# Mutating a nanobody against a recombinase domain

The target is a resolvase/invertase-type recombinase catalytic domain-containing protein from Eubacteriales.

Target sequence: MEKAVIALKVKSDKTGIRTAVYQACQLAMQAWRSGIEVVDCVITFGGARDILREVKVIDAKERFDTLLIYSPSQICKDKIEYLEFENFMTECFKVGIKYLRSGT

Starting nanobody, numbered sequentially rather than by an antibody scheme: QVQLQESGGGLVQAGGSLRLSCAASGSIGNTYSNGWYRQAPGKQRELLASIRIGWGTRYADSVKDRFTISRDNAKNTVYLQINSLKPEDTAVYYCNSADIGPAGGYSSYWGQGTQVTVSS

Structure prediction before any mutation:
């Protein structure tokens, strides 16, 4: 069964925390409907590197296959940074990235 | 600075075995993740096996019962034991070492590769 970790980046304020709750719930619901088991969740106020640090802690304890994010632009400022983030998730953790928000 | 060097390749008959080594110039015990890949002419590089600090080995389904990854921290060396070799296993084999530091800095290193050729 495919196992996933949710990763979100939000602002450090009440609006950001509410956003994190809504997005985590939406991602968890979509994962469950797709037969994906969510095994952990990372919420950060920082950036992509903060997610990498937290993922390392999780990966050391529990095997997972997929990082679920809201969108690339939530995590990274531009496409170059996102490609570096995605490549490193693959190289270090052997984990693919999926985002459940489409451009609809 | 970490430099990786693969060795142990060569020509071997089908059904034979080889032990590939990946020696690091720095401390391989400080790197979180180590992997072995291969690339045959005209094909994409594929992940074969990985090992992480603490435990956690993974294998591609195509090699799961024939290949074993291991690490010797005292020698700064990662190994790939490749058994029951087939002509289809002919490729250049590469090792990789990757980590994330406490400040979030990341590193990824690749070796130059070692040729494995399996004759029928």
């Amino acid at each position: 069964m495919e196992k996933a970790v949710i990763a979100l980046k939000v602002k450090s304020d009440k609006t950001g925390i509410r956003t994190a709750v809504y997005q985590a719930c939406q991602l968890a619901m979509q994962a469950w409907r797709s037969g994906i088991e969510v095994v952990d969740c990372v919420i950060t106020f920082g950036g992509a590197r903060d997610i990498l640090r937290e993922v390392k802690v999780i990966d050391a304890k529990e095997r997972f296959d997929t990082l679920l994010i809201y969108s690339p632009s939530q995590i990274c400022k531009d496409k170059i940074e996102y490609l570096e983030f995605e490549n490193f998730m693959t190289e270090c953790f052997k984990v693919g990235i999926k985002y459940l928000r489409s451009g609809t | 600075q970490v430099q990786l060097q693969e060795s142990g390749g060569g020509l071997v008959q089908a059904g034979g075995s080889l032990r590939l080594s990946c020696a690091a110039s720095g401390s391989i015990g400080n790197t979180y993740s180590n992997g072995w890949y291969r690339q045959a002419p005209g094909k994409q590089r594929e992940l074969l096996a990985s090992i992480r600090i603490g435990w956690g080995t993974r294998y591609a389904d195509s090699v799961k019962d024939r290949f074993t990854i291991s690490r010797d921290n005292a020698k700064n060396t990662v190994y790939l034991q490749i058994n029951s070799l087939k002509p289809e296993d002919t490729a250049v084999y590469y090792c990789n070492s990757a980590d994330i530091g406490p400040a979030g800095g990341y590193s990824s290193y690749w070796g130059q590769g070692t040729q494995v050729t399996v004759s029928s």

Every structure and binding effect described here is a computed prediction, not a measurement.

## Round 1: p.Arg52Asp

The starting nanobody is the first template. Its Arg52, in CDR2, forms a salt bridge with target Asp59, lies against target Phe93 and hydrogen-bonds to its backbone, but also sits near the target's like-charged Arg63.

The mutant scores far below the template and is discarded. It has no reliable pose. Aspartate probably trades attraction to target Asp59 for repulsion, outweighing any relief near Arg63.

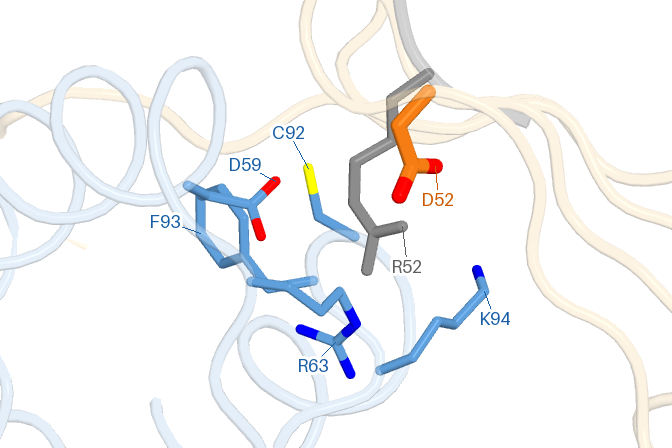
Mutation p.Arg52Asp overlaid on the template's pose, with the old side chain gray, the new one orange, and target Asp59, Arg63 and Phe93 blue. Each close-up shows one of several predicted models, with close polar atoms joined by dashes; the description keeps to bonds found in a majority of the models.

## Round 2: p.Tyr32Asp

In CDR1, Tyr32 rests against target Lys56, Asp59 and Phe93, and hydrogen-bonds to Asp59 and the backbone of target Ala60.

This variant is a far poorer predicted binder, so the template stays. Its placement is uncertain, but losing the ring and bringing a negative charge near target Asp59 are both plausible causes.

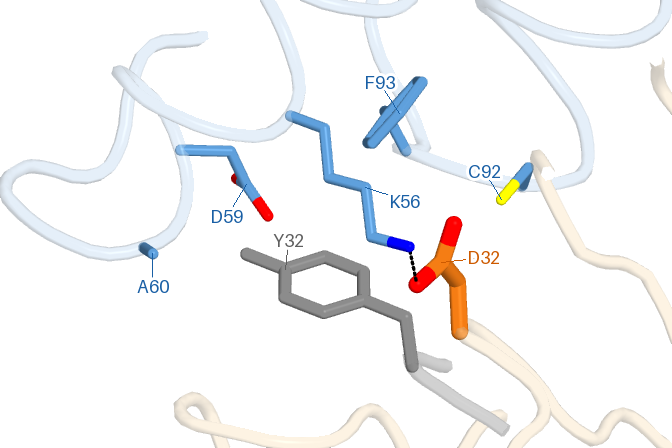
Mutation p.Tyr32Asp beside target Lys56, Asp59, Ala60 and Phe93.

## Round 3: p.Asp99Glu

Asp99, in CDR3, makes a salt bridge with target Lys56. Glutamate keeps the charge and adds a methylene group.

The mutant is predicted to bind better and becomes the template. Surprisingly, Glu99 has no stable target contact. Elsewhere, binder Tyr32 now meets target Cys92, while binder Tyr37 and Asn96 gain packing and a hydrogen bond, respectively, with target Lys94. Tyr32 gives up its packing on target Asp59 and its bond to Ala60, and binder Ser33 its packing on Cys92. The benefit may come from this rearrangement.

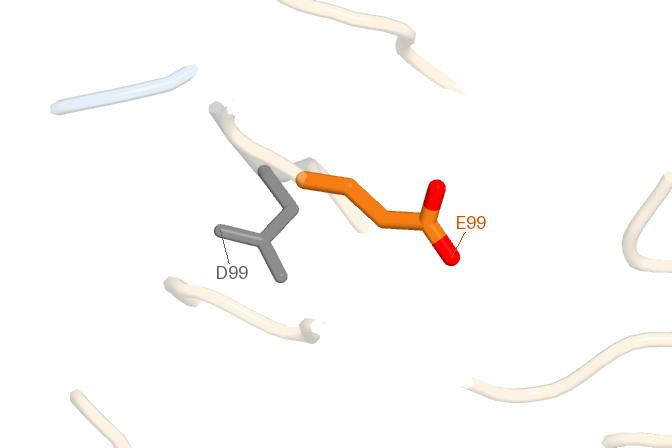
Mutation p.Asp99Glu, with the earlier binder overlaid on the variant's pose and no target residue near enough to draw.

## Round 4: p.Arg52His

In this template, binder Arg52 lies against target Asp59 and forms a salt bridge with it.

Histidine scores far below arginine and is dropped. No dependable pose emerges. Being shorter and mostly uncharged, histidine probably cannot maintain the salt bridge.

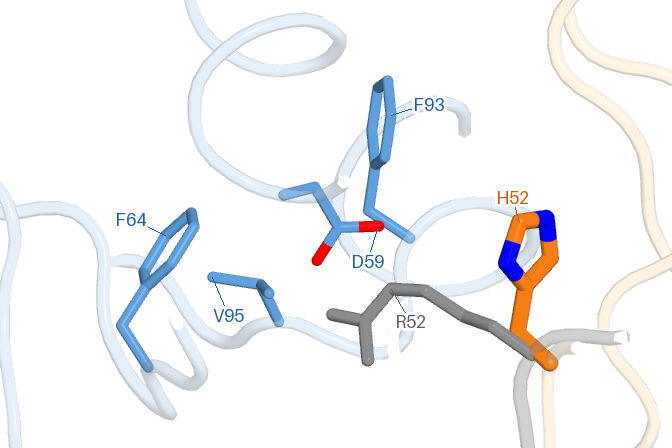
Mutation p.Arg52His overlaid on the template's pose, near target Asp59, Phe64 and Phe93.

## Round 5: p.Ser50Lys

The small Ser50 of CDR2 sits against target Lys94.

The variant is predicted to bind much worse, leaving the template unchanged. It cannot be placed with confidence. A long, positive side chain would likely both crowd and repel the target's lysine.

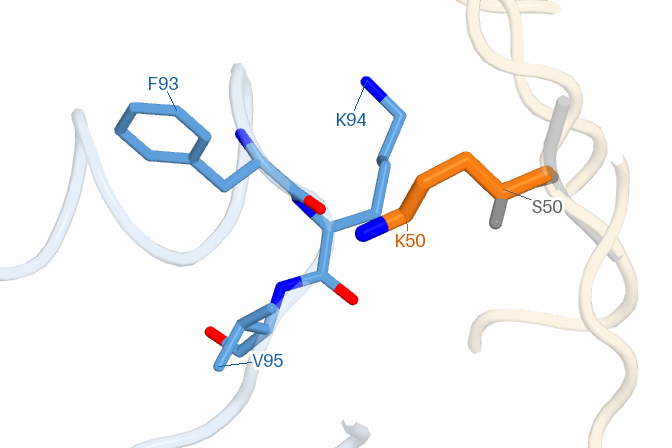
Mutation p.Ser50Lys overlaid on the template's pose, near target Phe93, Lys94 and Val95.

## Round 6: p.Gly56Asn + p.Gly104Leu + p.Ser107Met

Gly56 in CDR2 and Ser107 in CDR3 have no lasting target contact, while Gly104 in CDR3 only grazes target Phe88.

The combination scores above the template, and all three mutations carry forward. Binder Asn56 now leans on target Arg63, and binder Leu104 on target Leu52 and Arg53, whereas Met107 finds no steady partner. The added packing may explain the gain, but no single mutation can take the credit.

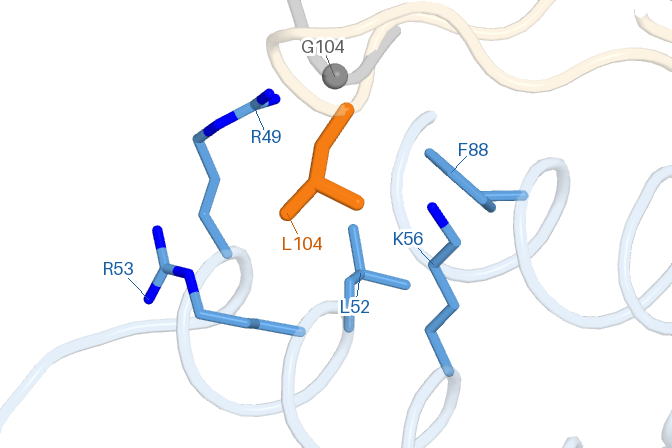
Mutation p.Gly104Leu among target Arg49, Leu52, Arg53 and Phe88.

## Round 7: p.Tyr32Leu + p.Asn56Gln + p.Ser108His

Binder Tyr32 touches target Lys56, Cys92 and Phe93 and hydrogen-bonds to Asp59. Binder Asn56 contacts target Arg63, and Ser108 in CDR3 touches and hydrogen-bonds to target Glu91.

The result is a much poorer predicted binder and is set aside. With no trustworthy pose and three simultaneous changes, the cause is unclear, although leucine cannot supply the tyrosine's hydrogen bond.

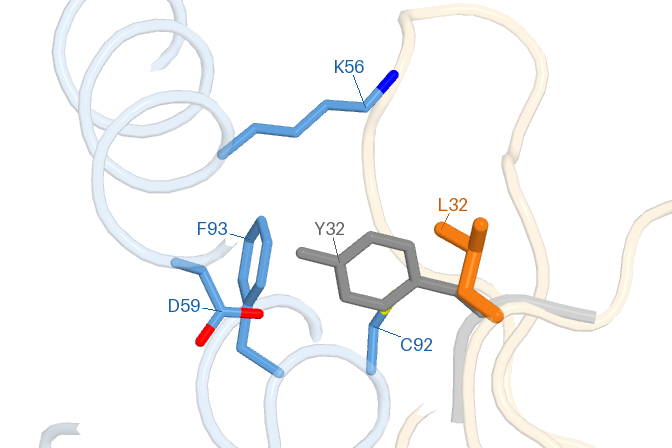
Mutation p.Tyr32Leu overlaid on the template's pose, near target Lys56, Asp59, Cys92 and Phe93.

## Round 8: p.Glu99Asp

Binder Glu99 only brushes target Cys92. This mutation restores the starting aspartate.

The reversion scores far below the template, so glutamate stays. No reliable pose is found, and so faint a contact does not explain so large a drop. An effect on the shape of CDR3 is possible.

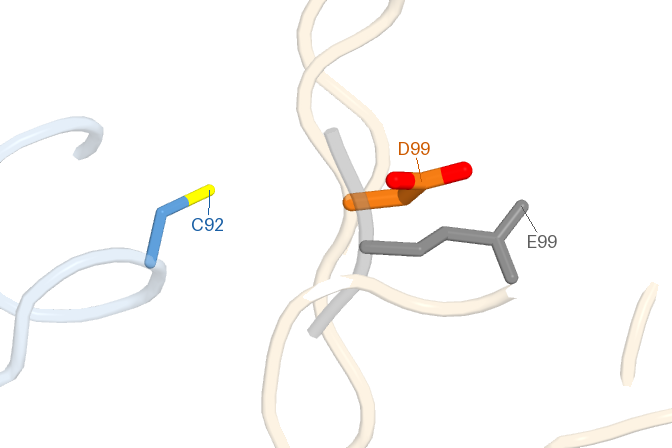
Mutation p.Glu99Asp beside target Cys92.

## Round 9: p.Glu99Asp + p.Ala103Pro

The same reversion now comes with a mutation at Ala103 in CDR3, whose backbone hydrogen-bonds to target Arg49.

The pair is predicted to bind worse and is not kept. Asp99 has no steady target contact, and Pro103 merely skims Arg49 without the hydrogen bond, though binder Leu104 gains packing there. The drop is smaller than with the reversion alone, perhaps because proline restricts the loop's shape.

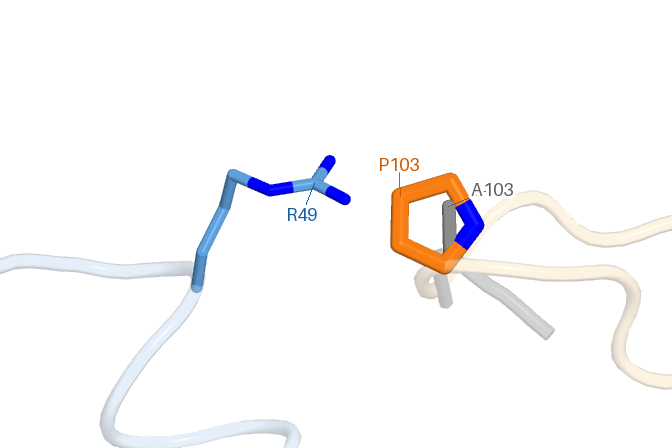
Mutation p.Ala103Pro beside target Arg49.

## Round 10: p.Asn56Arg + p.Leu104Gly

Binder Asn56 rests on target Arg63, and binder Leu104 on target Leu52 and Arg53.

This variant scores about level with the template, which is retained. Arg56 hydrogen-bonds to the backbones of target Asp59 and Ala60 and lies against Lys61. Gly104 only grazes target Arg49 and Phe88, and binder Thr57 loses its backbone hydrogen bond to target Arg63. Gains and losses may cancel, or neither mutation may matter much here.

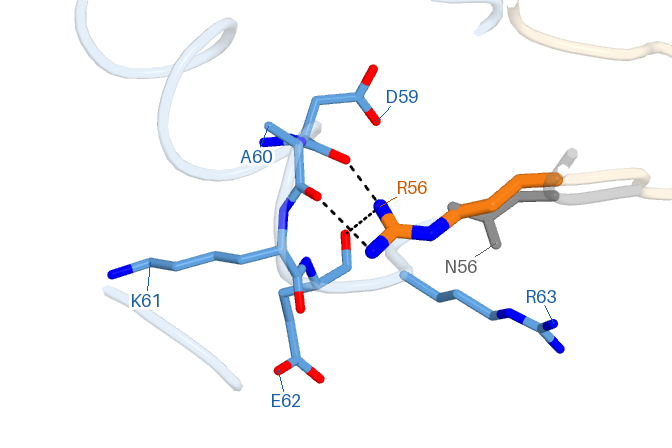
Mutation p.Asn56Arg near target Asp59, Ala60, Lys61 and Arg63.

## Round 11: p.Asn34Met + p.Ala103Leu

Asn34 in CDR1 makes only glancing contact with target Lys94, and binder Ala103 has its backbone hydrogen bond to target Arg49.

The double mutant is a poorer predicted binder, and the template stands. Both new residues keep their predecessors' contacts, but the backbone bond from binder Thr57 to target Arg63 disappears. That bond also vanishes in round 10 with no net penalty, so the contacts offer no clear explanation.

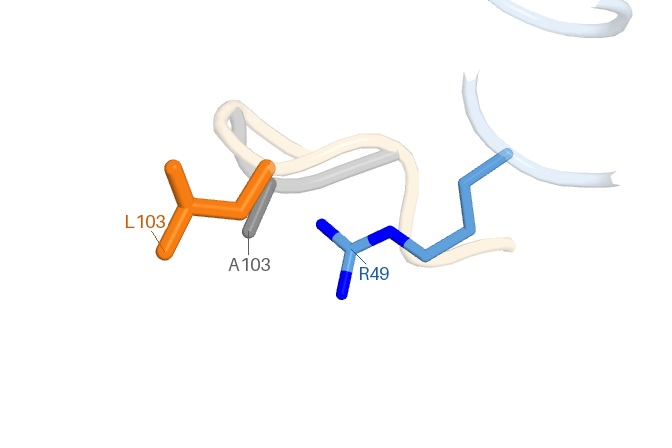
Mutation p.Ala103Leu beside target Arg49.

## Round 12: p.Glu99Asp + p.Leu104Gly

Binder Glu99 lightly touches target Cys92, while binder Leu104 lies against target Leu52 and Arg53. Both return to their starting residues.

Together they score above the template and replace it, leaving only p.Gly56Asn + p.Ser107Met relative to the start. Asp99 regains its salt bridge with target Lys56, and Gly104 just brushes target Arg49 and Leu52. Binder Tyr32 and Ser33 recover their starting contacts, while Tyr32 leaves target Cys92 and some contacts with target Lys94 are lost.

This variant differs from that of round 8 only at position 104. A flexible glycine there may let Asp99 reach its partner, which shows why a mutation must be judged in context.

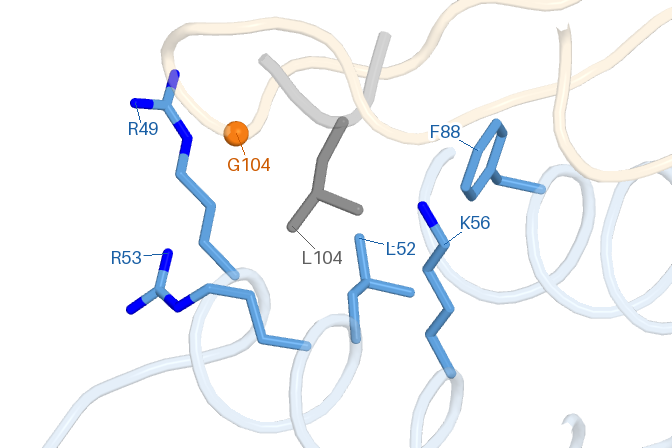
Mutation p.Leu104Gly among target Arg49, Leu52, Arg53 and Lys56.

## Round 13: p.Tyr32Gln

Binder Tyr32 again lies against target Lys56, Asp59 and Phe93, with hydrogen bonds to Asp59 and the Ala60 backbone.

With glutamine, the nanobody is predicted to bind far worse, so tyrosine stays. The pose is unresolved. Glutamine can form hydrogen bonds and carries no charge, which suggests that the ring's shape and reach matter.

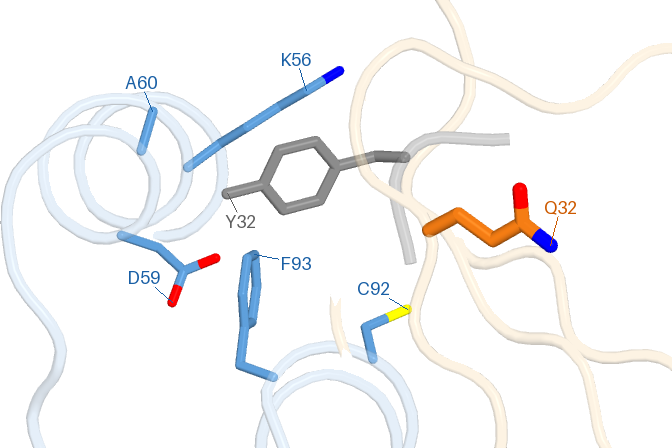
Mutation p.Tyr32Gln beside target Lys56, Asp59, Ala60 and Phe93.

## Round 14: p.Ile100Ala

Ile100 in CDR3 nestles against target Leu52, Lys56 and Phe88.

Alanine makes a far poorer predicted binder and is rejected. There is no convincing pose, but a methyl group is probably too small to cover this largely hydrophobic patch.

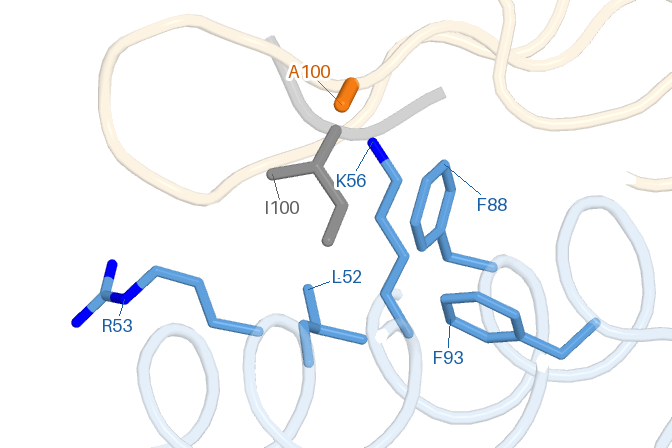
Mutation p.Ile100Ala overlaid on the template's pose, near target Leu52, Lys56 and Phe88.

## Round 15: p.Ser33Tyr + p.Ile100Val + p.Tyr106Val

Ser33 in CDR1 touches target Cys92 and hydrogen-bonds to its backbone. In CDR3, Ile100 covers target Leu52, Lys56 and Phe88, and Tyr106 spans target Leu52, Glu84, Phe85 and Phe88.

The trio scores far below the template and is dropped. Its binding geometry is uncertain. Crowding at position 33 and reduced hydrophobic coverage by the valines are both plausible, but cannot be separated.

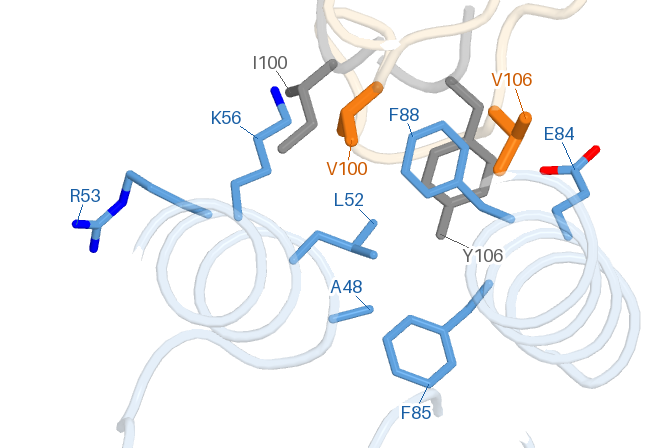
Mutations p.Ile100Val + p.Tyr106Val facing target Leu52, Lys56, Glu84, Phe85 and Phe88.

## Round 16: p.Ser50Gln

Binder Ser50 still sits against target Lys94. Glutamine is longer but uncharged.

The mutant is predicted to bind much worse, and serine is kept. Gln50 makes a hydrogen bond to the backbone of target Glu91, and binder Trp55 meets target Arg63. However, binder Tyr37 and Asn96 lose their hydrogen bonds to target Lys94. Taken with round 5, this suggests that bulk here disturbs the fit around that lysine even without a charge.

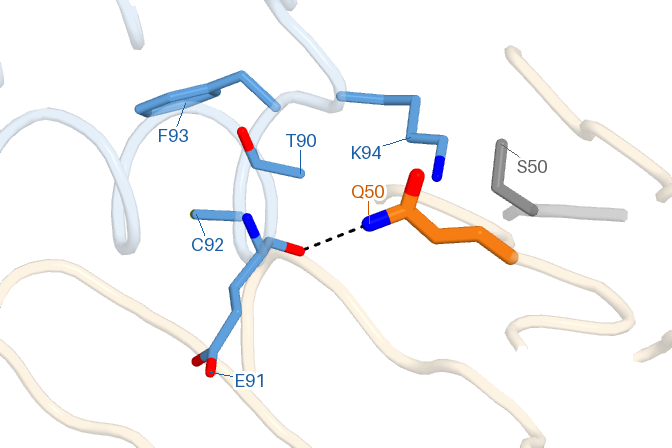
Mutation p.Ser50Gln near target Glu91, Phe93 and Lys94.

## Round 17: p.Arg52Lys

Binder Arg52 lies against target Asp59, forms a salt bridge with it, and hydrogen-bonds to the backbone of target Phe93.

Lysine gives a better predicted binder, which becomes the template. It keeps those interactions and adds packing against Phe93, while binder Trp55 loses contact with target Ala60. Unlike aspartate or histidine, lysine preserves both positive charge and reach, and its smaller tip may fit better than arginine's.

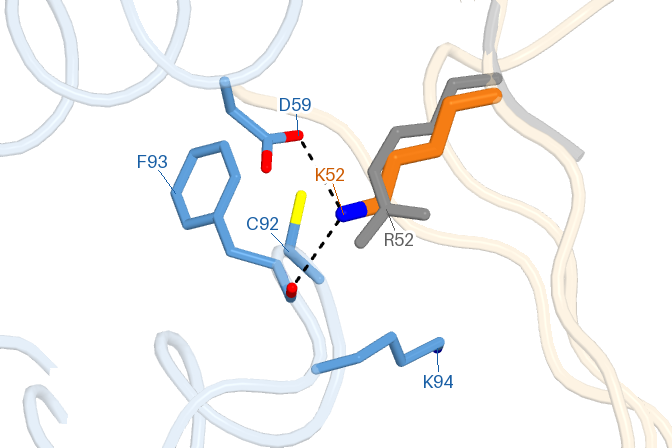
Mutation p.Arg52Lys near target Asp59, Cys92, Phe93 and Lys94.

## The final design: p.Arg52Lys + p.Gly56Asn + p.Ser107Met

The best design overall carries these three mutations. It is predicted to bind far better than the starting nanobody, and its interface is modelled with confidence.

Final sequence: QVQLQESGGGLVQAGGSLRLSCAASGSIGNTYSNGWYRQAPGKQRELLASIKIGWNTRYADSVKDRFTISRDNAKNTVYLQINSLKPEDTAVYYCNSADIGPAGGYMSYWGQGTQVTVSS

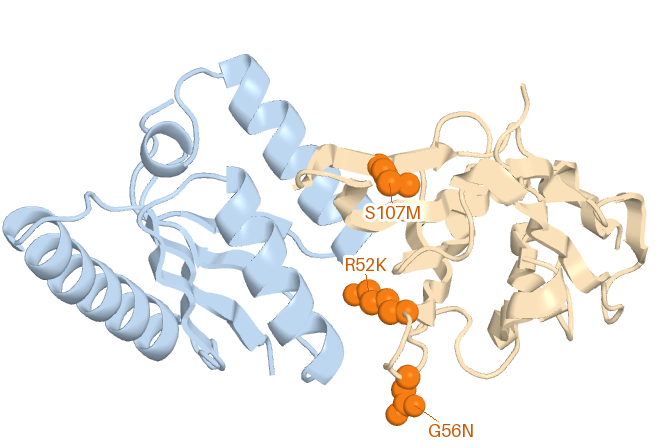
The final complex, with the target pale blue, the binder pale orange, and side chains that differ from the start as orange spheres.

## What this target wants from a binder

Around target Asp59 and Phe93, the predictions favor tyrosine at binder position 32 and a long, positive side chain at 52, with lysine ahead of arginine. Over target Leu52 and Phe88, they favor substantial hydrophobic side chains, supplied by binder Ile100 and Tyr106, although the latter is never tested alone.

Near target Lys94, the small binder Ser50 is preferred, apparently leaving room for hydrogen bonds from binder Tyr37 and Asn96. In the final model, binder Ser33 also bonds to the backbone of target Cys92, and binder Ser108 and Trp110 to target Glu91.

Binder Asp99 pairs with target Lys56 in designs that have Gly104. Binder Asn56 and Met107 are favored together, though their separate contributions are unknown.

The predictions argue against aspartate or histidine at binder position 52, replacing Tyr32, enlarging Ser50, trimming Ile100 to alanine, and combining Asp99 with Leu104.